Redesigning a nanobody against a VapC toxin

The starting design is a nanobody that rests all three of its binding loops on a VapC family toxin from Mesorhizobium, part of a type II toxin-antitoxin system. Structures and outcomes here are all computed, so every change in binding is a prediction and not a measurement. Residues are numbered sequentially along each chain, without an antibody numbering scheme.

Target: MYLLDTQALTDLVSGSKNAIRDRVERAEMQDHDVKASVVSFGLLKARILAMSDPSARDVWERRFEVARRKMRASGDLLEVSEATAMEFAFLYGLDLFRGNAAGQAIPLGDGDLLVLATAISEGFTLLTNDAQGYAEAIRNRGLLVEQV

Starting nanobody: DVQLVESGGGLVQPGGSLRLSCAASGRTSSIKWMGWFRQAPGKAREFVVAINWDGFILDAVSLEGRFTISRDNAKNTVYLQINSLRPEDTAVYYCASTNGPRAARRILNGEPNYWGQGTLVTVSS

Structure prediction before any mutation:
Amino acid sequence: MYLLDTQALTDLVSGSKNAIRDRVERAEMQDHDVKASVVSFGLLKARILAMSDPSARDVWERRFEVARRKMRASGDLLEVSEATAMEFAFLYGLDLFRGNAAGQAIPLGDGDLLVLATAISEGFTLLTNDAQGYAEAIRNRGLLVEQV
Amino acid sequence: DVQLVESGGGLVQPGGSLRLSCAASGRTSSIKWMGWFRQAPGKAREFVVAINWDGFILDAVSLEGRFTISRDNAKNTVYLQINSLRPEDTAVYYCASTNGPRAARRILNGEPNYWGQGTLVTVSS
Repeated sequence: MYLLDTQALTDLVSGSKNAIRDRVERAEMQDHDVKASVVSFGLLKARILAMSDPSARDVWERRFEVARRKMRASGDLLEVSEATAMEFAFLYGLDLFRGNAAGQAIPLGDGDLLVLATAISEGFTLLTNDAQGYAEAIRNRGLLVEQV
Repeated sequence: DVQLVESGGGLVQPGGSLRLSCAASGRTSSIKWMGWFRQAPGKAREFVVAINWDGFILDAVSLEGRFTISRDNAKNTVYLQINSLRPEDTAVYYCASTNGPRAARRILNGEPNYWGQGTLVTVSS
């Protein structure tokens, strides 16, 4: 069972050929489930709503809805469970990061902490394009990752 | 307890470079982040840059890459290389460290556990 982090979901939705899209296609050919959290979809939606270019925003909105409906229909769109909320509390004190477009490390926001907590509480392997910022969760909470 | 001792401040000309050092002593194994703040005359103290033992760097976007942090883990020392110095870089530079939960967020928010005494950098012709 695989769970996309928010950036991996963004890459999947982008419509561009990329390593995440290729990896998800391979998993689907092997009949392996690839899931995403409602929280990642919410974070991506917020990013789409903030786009200043209306035509780019419209393209992303259409791709977003196709991906969201597909995952809902297949049972791959995950809610936040009580177990996930409890795991979030353990991650809250850790130093966990993502990169921004400029390559700077940025502490994960609470939404992305909930995404990592989902992977841990469900026992799923997190698919990501950059696992470097997750080291404390891997070491202290048993987060399973595959960097694509 | 952690003690932080800065060195390397002084007078430099615009366009010059300076390297500040901060040596940590005491309970150094508890340190998660070390970094630098600065306080210009009449201004609030502001975050500059920090680094952890894994080499992750948190930096202030407004400084545009002129400030480079590095460390020597064996000496529990961090260095701040300041290049292309400008008169507005004149400030007291403070070393800071954080430990415990949410250490990265606390140093970014100006809430570290320990401060050095500061070292003055003056940029003037």

In CDR1, K32 forms salt bridges with target D95 and E136, while W33 hydrogen-bonds to target D95 and leans on target F97. In CDR2, F56 and L58 cover target F97 and A105, and D59 hydrogen-bonds to target Q104. CDR3 runs from the helix carrying target Y92 and G93, past target D95, to target P107. This design is the current lead until a variant betters it. Edits always refer to the nanobody, and target residues are labelled as such.

The first variant combines L58G and L108V. L58 lies against target F97 and A105, and the nanobody's L108 against target P107. Predicted affinity falls sharply, and no reliable bound arrangement emerges. Both edits remove hydrophobic surface, a plausible cause, though their effects cannot be separated.

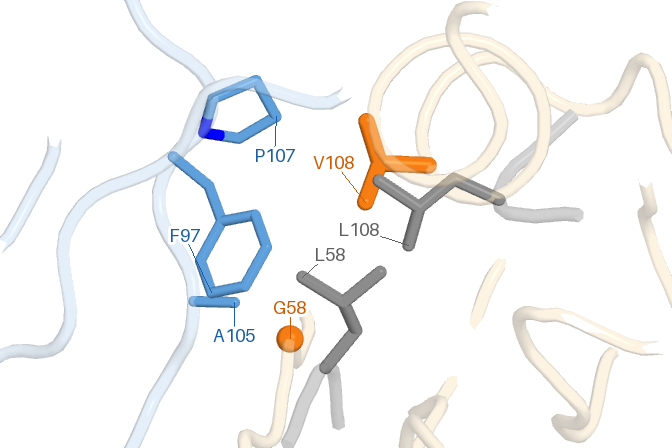
L58G and L108V near target F97, A105 and P107, with old side chains in gray, new ones in orange and target residues in blue. In every panel, a dashed line is a polar contact in that particular model; the text counts only contacts that most of the models share.

Next come K32Y, W33M and A103N. K32 and W33 both engage target D95 through their side chains, and A103 does so through its backbone. There is a steep fall in predicted affinity, with the docking left uncertain. Tyrosine lacks lysine's charge and methionine lacks tryptophan's hydrogen-bond donor, so the acidic patch probably loses its partners.

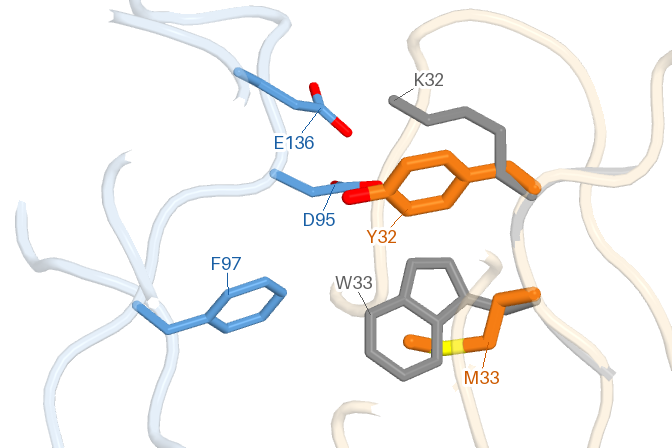
K32Y and W33M, laid onto the earlier design's pose, near target D95, F97 and E136.

P101L and R102N alter CDR3. P101 only grazes target G93, whereas R102 lies along target Y92 and G93 and hydrogen-bonds to the backbone of both. Predicted affinity falls a long way. The variant has no dependable placement to inspect, but asparagine may be too short to replace arginine, and losing proline may loosen the loop.

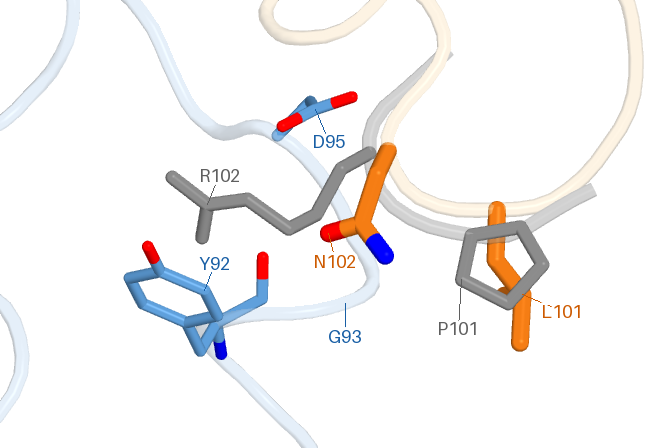
R102N and P101L near target Y92, G93 and D95.

Another variant pairs W33D with R102K, replacing the tryptophan on target D95 and F97 and the arginine on target Y92 and G93. Again predicted affinity falls heavily and the complex is poorly defined. Lysine preserves the positive charge, but the new aspartate would sit near target D95 and likely repel it.

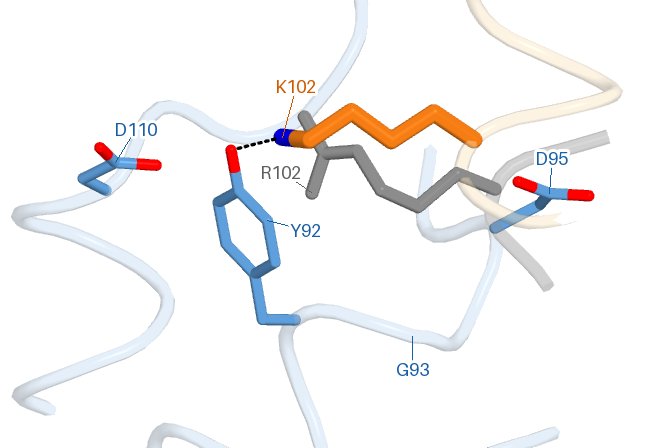
R102K near target Y92, G93, D95 and D110.

I57T and P101R change two residues on the fringe, I57 brushing target A105 and P101 brushing target G93. Predicted affinity rises, and this variant becomes the current lead. The backbone of T57 now hydrogen-bonds to the backbone of target G103 and A105, and F56 reaches target G103, although W33 and L58 slip off target F97. R101 still makes little contact. The new backbone pairing is the likeliest benefit, but either edit could have helped it form.

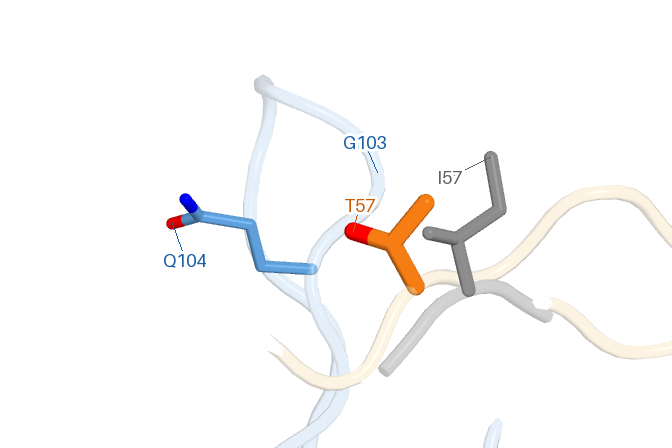
I57T near target G103 and Q104.

On that lead, W53R, F56W and T57Y all fall in CDR2. W53 has no lasting contact, F56 lies on target F97, G99, G103 and Q132, and T57 supplies the backbone pairing. The result is a rise in predicted affinity, so all three edits carry forward. W56 keeps phenylalanine's contacts and adds target Q104 and A105. Y57 retains the pairing and rests on target G103 and Q104, while R53 stays uninvolved. Glycines leave the target's backbone exposed, and broad, flat rings probably cover such a surface well.

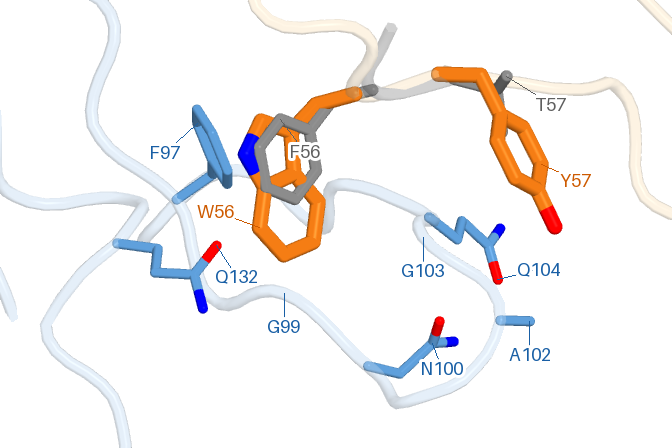
F56W and T57Y near target F97, G99, G103, Q104 and Q132.

The next variant carries Y57A, R101L and A104D. The Y57 ring rests on target G103 and Q104, R101 skims target G93, and the backbone of A104 bonds to target D95. Predicted affinity falls markedly. A57 keeps the backbone pairing without the ring's contacts, and L101 settles on target G93. The chief suspect is D104, which presses a negative charge against target D95.

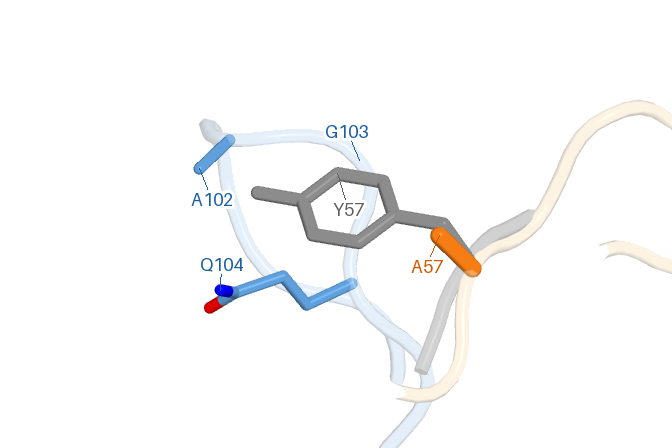
Y57A near target A102, G103 and Q104.

W56V and R102M replace the tryptophan spanning target F97 to Q132 and the arginine on target Y92 and G93. A large fall in predicted affinity follows. V56 reaches only target F97 and A105, and Y57 loses its backbone bond to target G103. M102 still lies on the helix but cannot hydrogen-bond to target Y92 as arginine does. Salt bridges gained by K32 and R105 apparently do not make up for these losses.

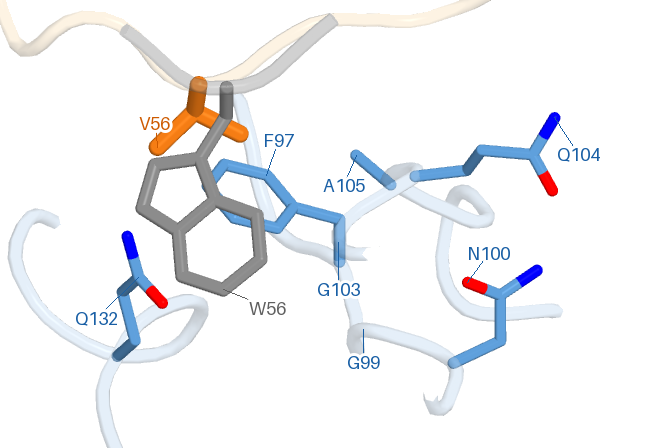
W56V near target F97, G99, G103, A105 and Q132.

W56R, Y57I and G100R replace the neighboring rings over target G103 and Q104, along with a glycine that has no steady partner. Predicted affinity falls far below that of the current lead. R56 gains a salt bridge to target D130 and a hydrogen bond to target Q132, but leaves the target's glycines. I57 keeps only the backbone pairing, and R100 finds no partner. Exposed polar bonds compete with water, which may make them a poor trade for broad packing.

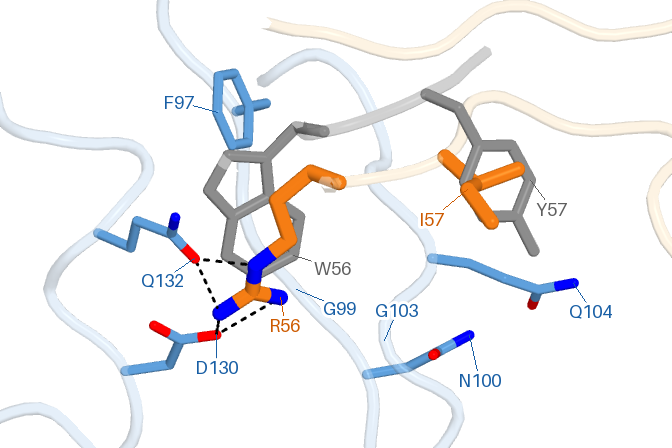
W56R and Y57I near target F97, G103, Q104, D130 and Q132.

G55Y, D59E and R105K come next. G55 is at the edge of target G103, D59 hydrogen-bonds to target Q104, and R105 bonds to the backbone of target L108. Predicted affinity is essentially unchanged, and the current lead stays. Y55 remains peripheral and E59 loses the hydrogen bond, while K105 keeps its bond and adds contact with target P107. These positions may be tolerant, or small gains and losses may cancel.

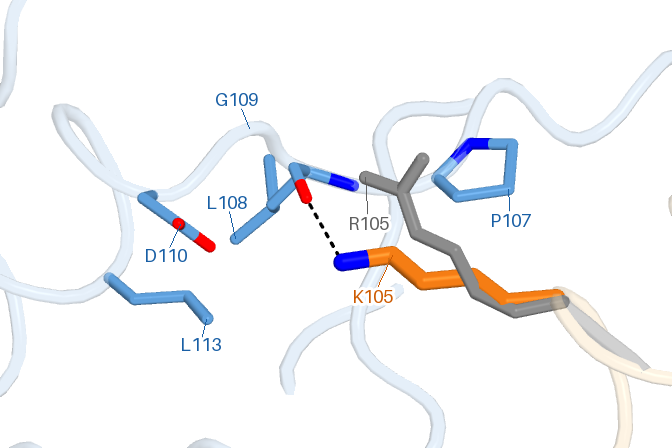
R105K near target P107, L108 and D110.

Y57N and L108G remove the ring on target G103 and Q104 and the leucine on target P107. This brings a sharp fall in predicted affinity. N57 keeps its backbone bond to target A105 but not to target G103, and the nanobody's G108 makes no lasting contact. Weaker pairing and lost hydrophobic surface could both contribute, and glycine may also make CDR3 floppier.

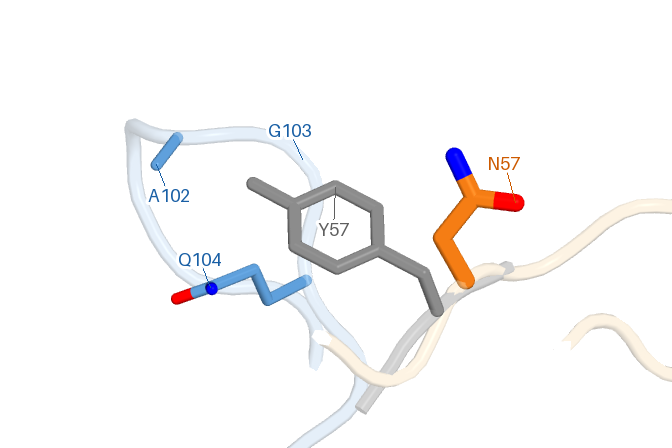
Y57N near target A102, G103 and Q104.

W56L, R101F and A103G change the tryptophan over the target F97 patch, the arginine skirting target G93, and the alanine whose backbone bonds to target D95. Predicted affinity falls substantially. L56 touches only target G103. Since F101 gains contact with target Y92 and G93, and the new glycine keeps the bond to target D95, the shrunken footprint at position 56 is the likeliest explanation.

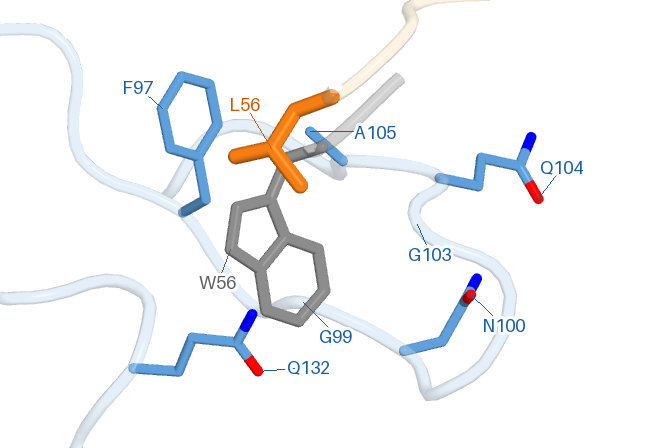
W56L near target F97, G99, G103 and Q132.

N52S, W56K and Y57S replace an asparagine just within reach of target F97 and both rings over target G103 and Q104. Predicted affinity falls steeply, and the variant cannot be placed reliably on the target. Flexible lysine and small serine presumably offer too little flat surface to hold CDR2 down.

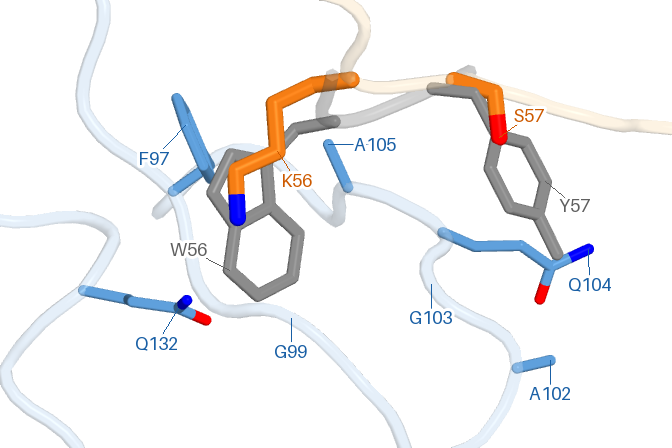
W56K and Y57S near target F97, G103, Q104 and A105.

Y57T, A104M and N113D are then tried together. Y57 pairs with the target backbone and covers target G103 and Q104, A104 holds target D95 by its backbone, and N113 has no steady contact. Here predicted affinity rises, making this the current lead. M104 keeps the backbone bond and extends across target D95, F97 and P107, while the nanobody's L58 and L108 draw back from that proline. K32 gains a salt bridge to target D95, and D113 remains uninvolved. T57 preserves the pairing, so the tyrosine ring is dispensable here. Methionine's long, flexible, nonpolar chain probably explains the gain, though it is not tested alone.

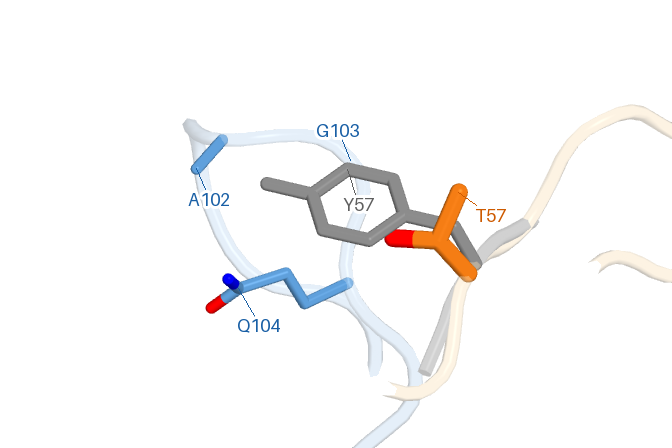
Y57T near target A102, G103 and Q104.

From this lead come R102W, A103I and L108I. R102 grips target Y92 and G93, A103 bonds to target D95, and the nanobody's L108 now only grazes target P107. The fall in predicted affinity is large. W102 holds target G93 but loses target Y92, even as R105 moves onto that tyrosine. I103 loses the backbone bond to target D95, and I108 changes little. Bulky side chains may keep this part of the loop from seating properly.

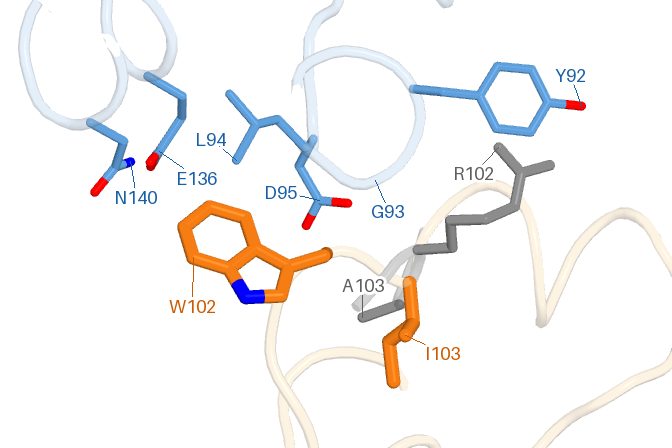
R102W and A103I near target Y92, G93 and D95.

R101F, A103G and M104I alter the arginine bordering target A89 and G93, the alanine bonded to target D95, and the methionine spanning target D95, F97 and P107. Predicted affinity falls. F101 stays peripheral, and the shorter, branched I104 misses target F97. The new glycine loses its bond to target D95, and R102 its bond to target Y92. Glycine kept that bond in an earlier variant, so the combination may be shifting the loop.

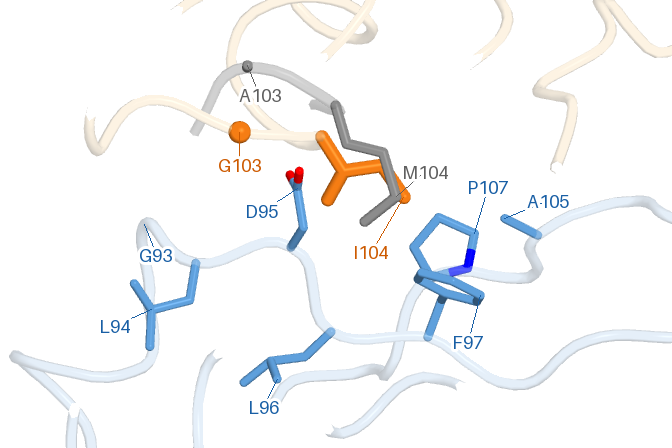
M104I and A103G near target G93, D95, F97 and P107.

K32T and R102G remove the lysine bridging target D95 and E136 and the arginine along target Y92 and G93. This variant also sees predicted affinity fall. T32 forms no salt bridges, and G102 retains only the backbone bond to target G93. A103 and R105 lose their hydrogen bonds to target D95 and L108 respectively, suggesting that the removed side chains also help position CDR3.

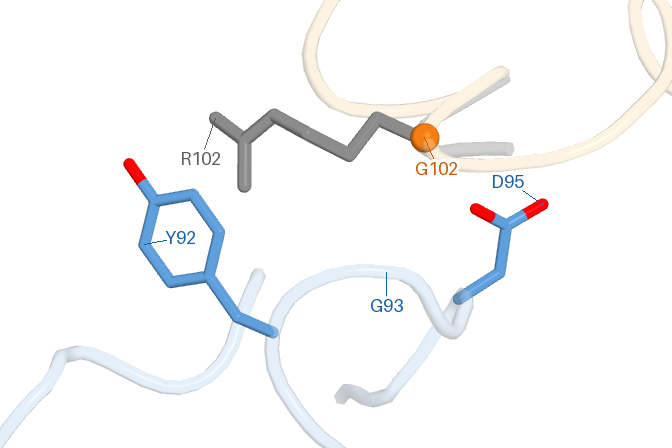
R102G near target Y92, G93 and D95.

The best design overall is the lead formed by Y57T, A104M and N113D. Relative to the start it carries W53R, F56W, I57T, P101R, A104M and N113D. Its predicted affinity is far higher, and its interface is modelled with confidence.

Final nanobody: DVQLVESGGGLVQPGGSLRLSCAASGRTSSIKWMGWFRQAPGKAREFVVAINRDGWTLDAVSLEGRFTISRDNAKNTVYLQINSLRPEDTAVYYCASTNGRRAMRRILNGEPDYWGQGTLVTVSS

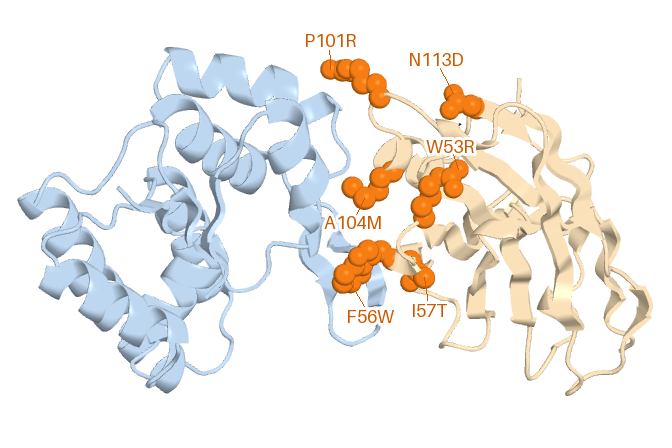
The final complex, with the target pale blue, the nanobody pale orange and side chains that differ from the start as orange spheres.

Because edits always come in groups, the preferences of single positions are inferences. In CDR2, the predictions favor a broad aromatic at position 56, preferably tryptophan, over target F97, G99, G103 and Q132. Position 57 should pair its backbone with target G103 and A105, which both threonine and tyrosine allow, and leucine at 58 supplies hydrophobic contact alongside.

Around target D95 and E136, the predictions favor the positive charge of K32, the hydrogen bond from W33, and backbone bonds from positions 103 and 104. Alanine suits 103, while a long nonpolar side chain such as methionine at 104 also reaches target F97 and P107. Arginine is favored at 102, where it both packs on target Y92 and bonds to its backbone. Position 105 can reach the backbone of target L108 with arginine or lysine.

The predictions disfavor acidic side chains beside target D95, nonaromatic residues at 56, bulk at 103, and trimming the leucines at 58 and 108 to glycine. Extra contacts elsewhere are not expected to compensate for giving up the central packing and hydrogen bonds.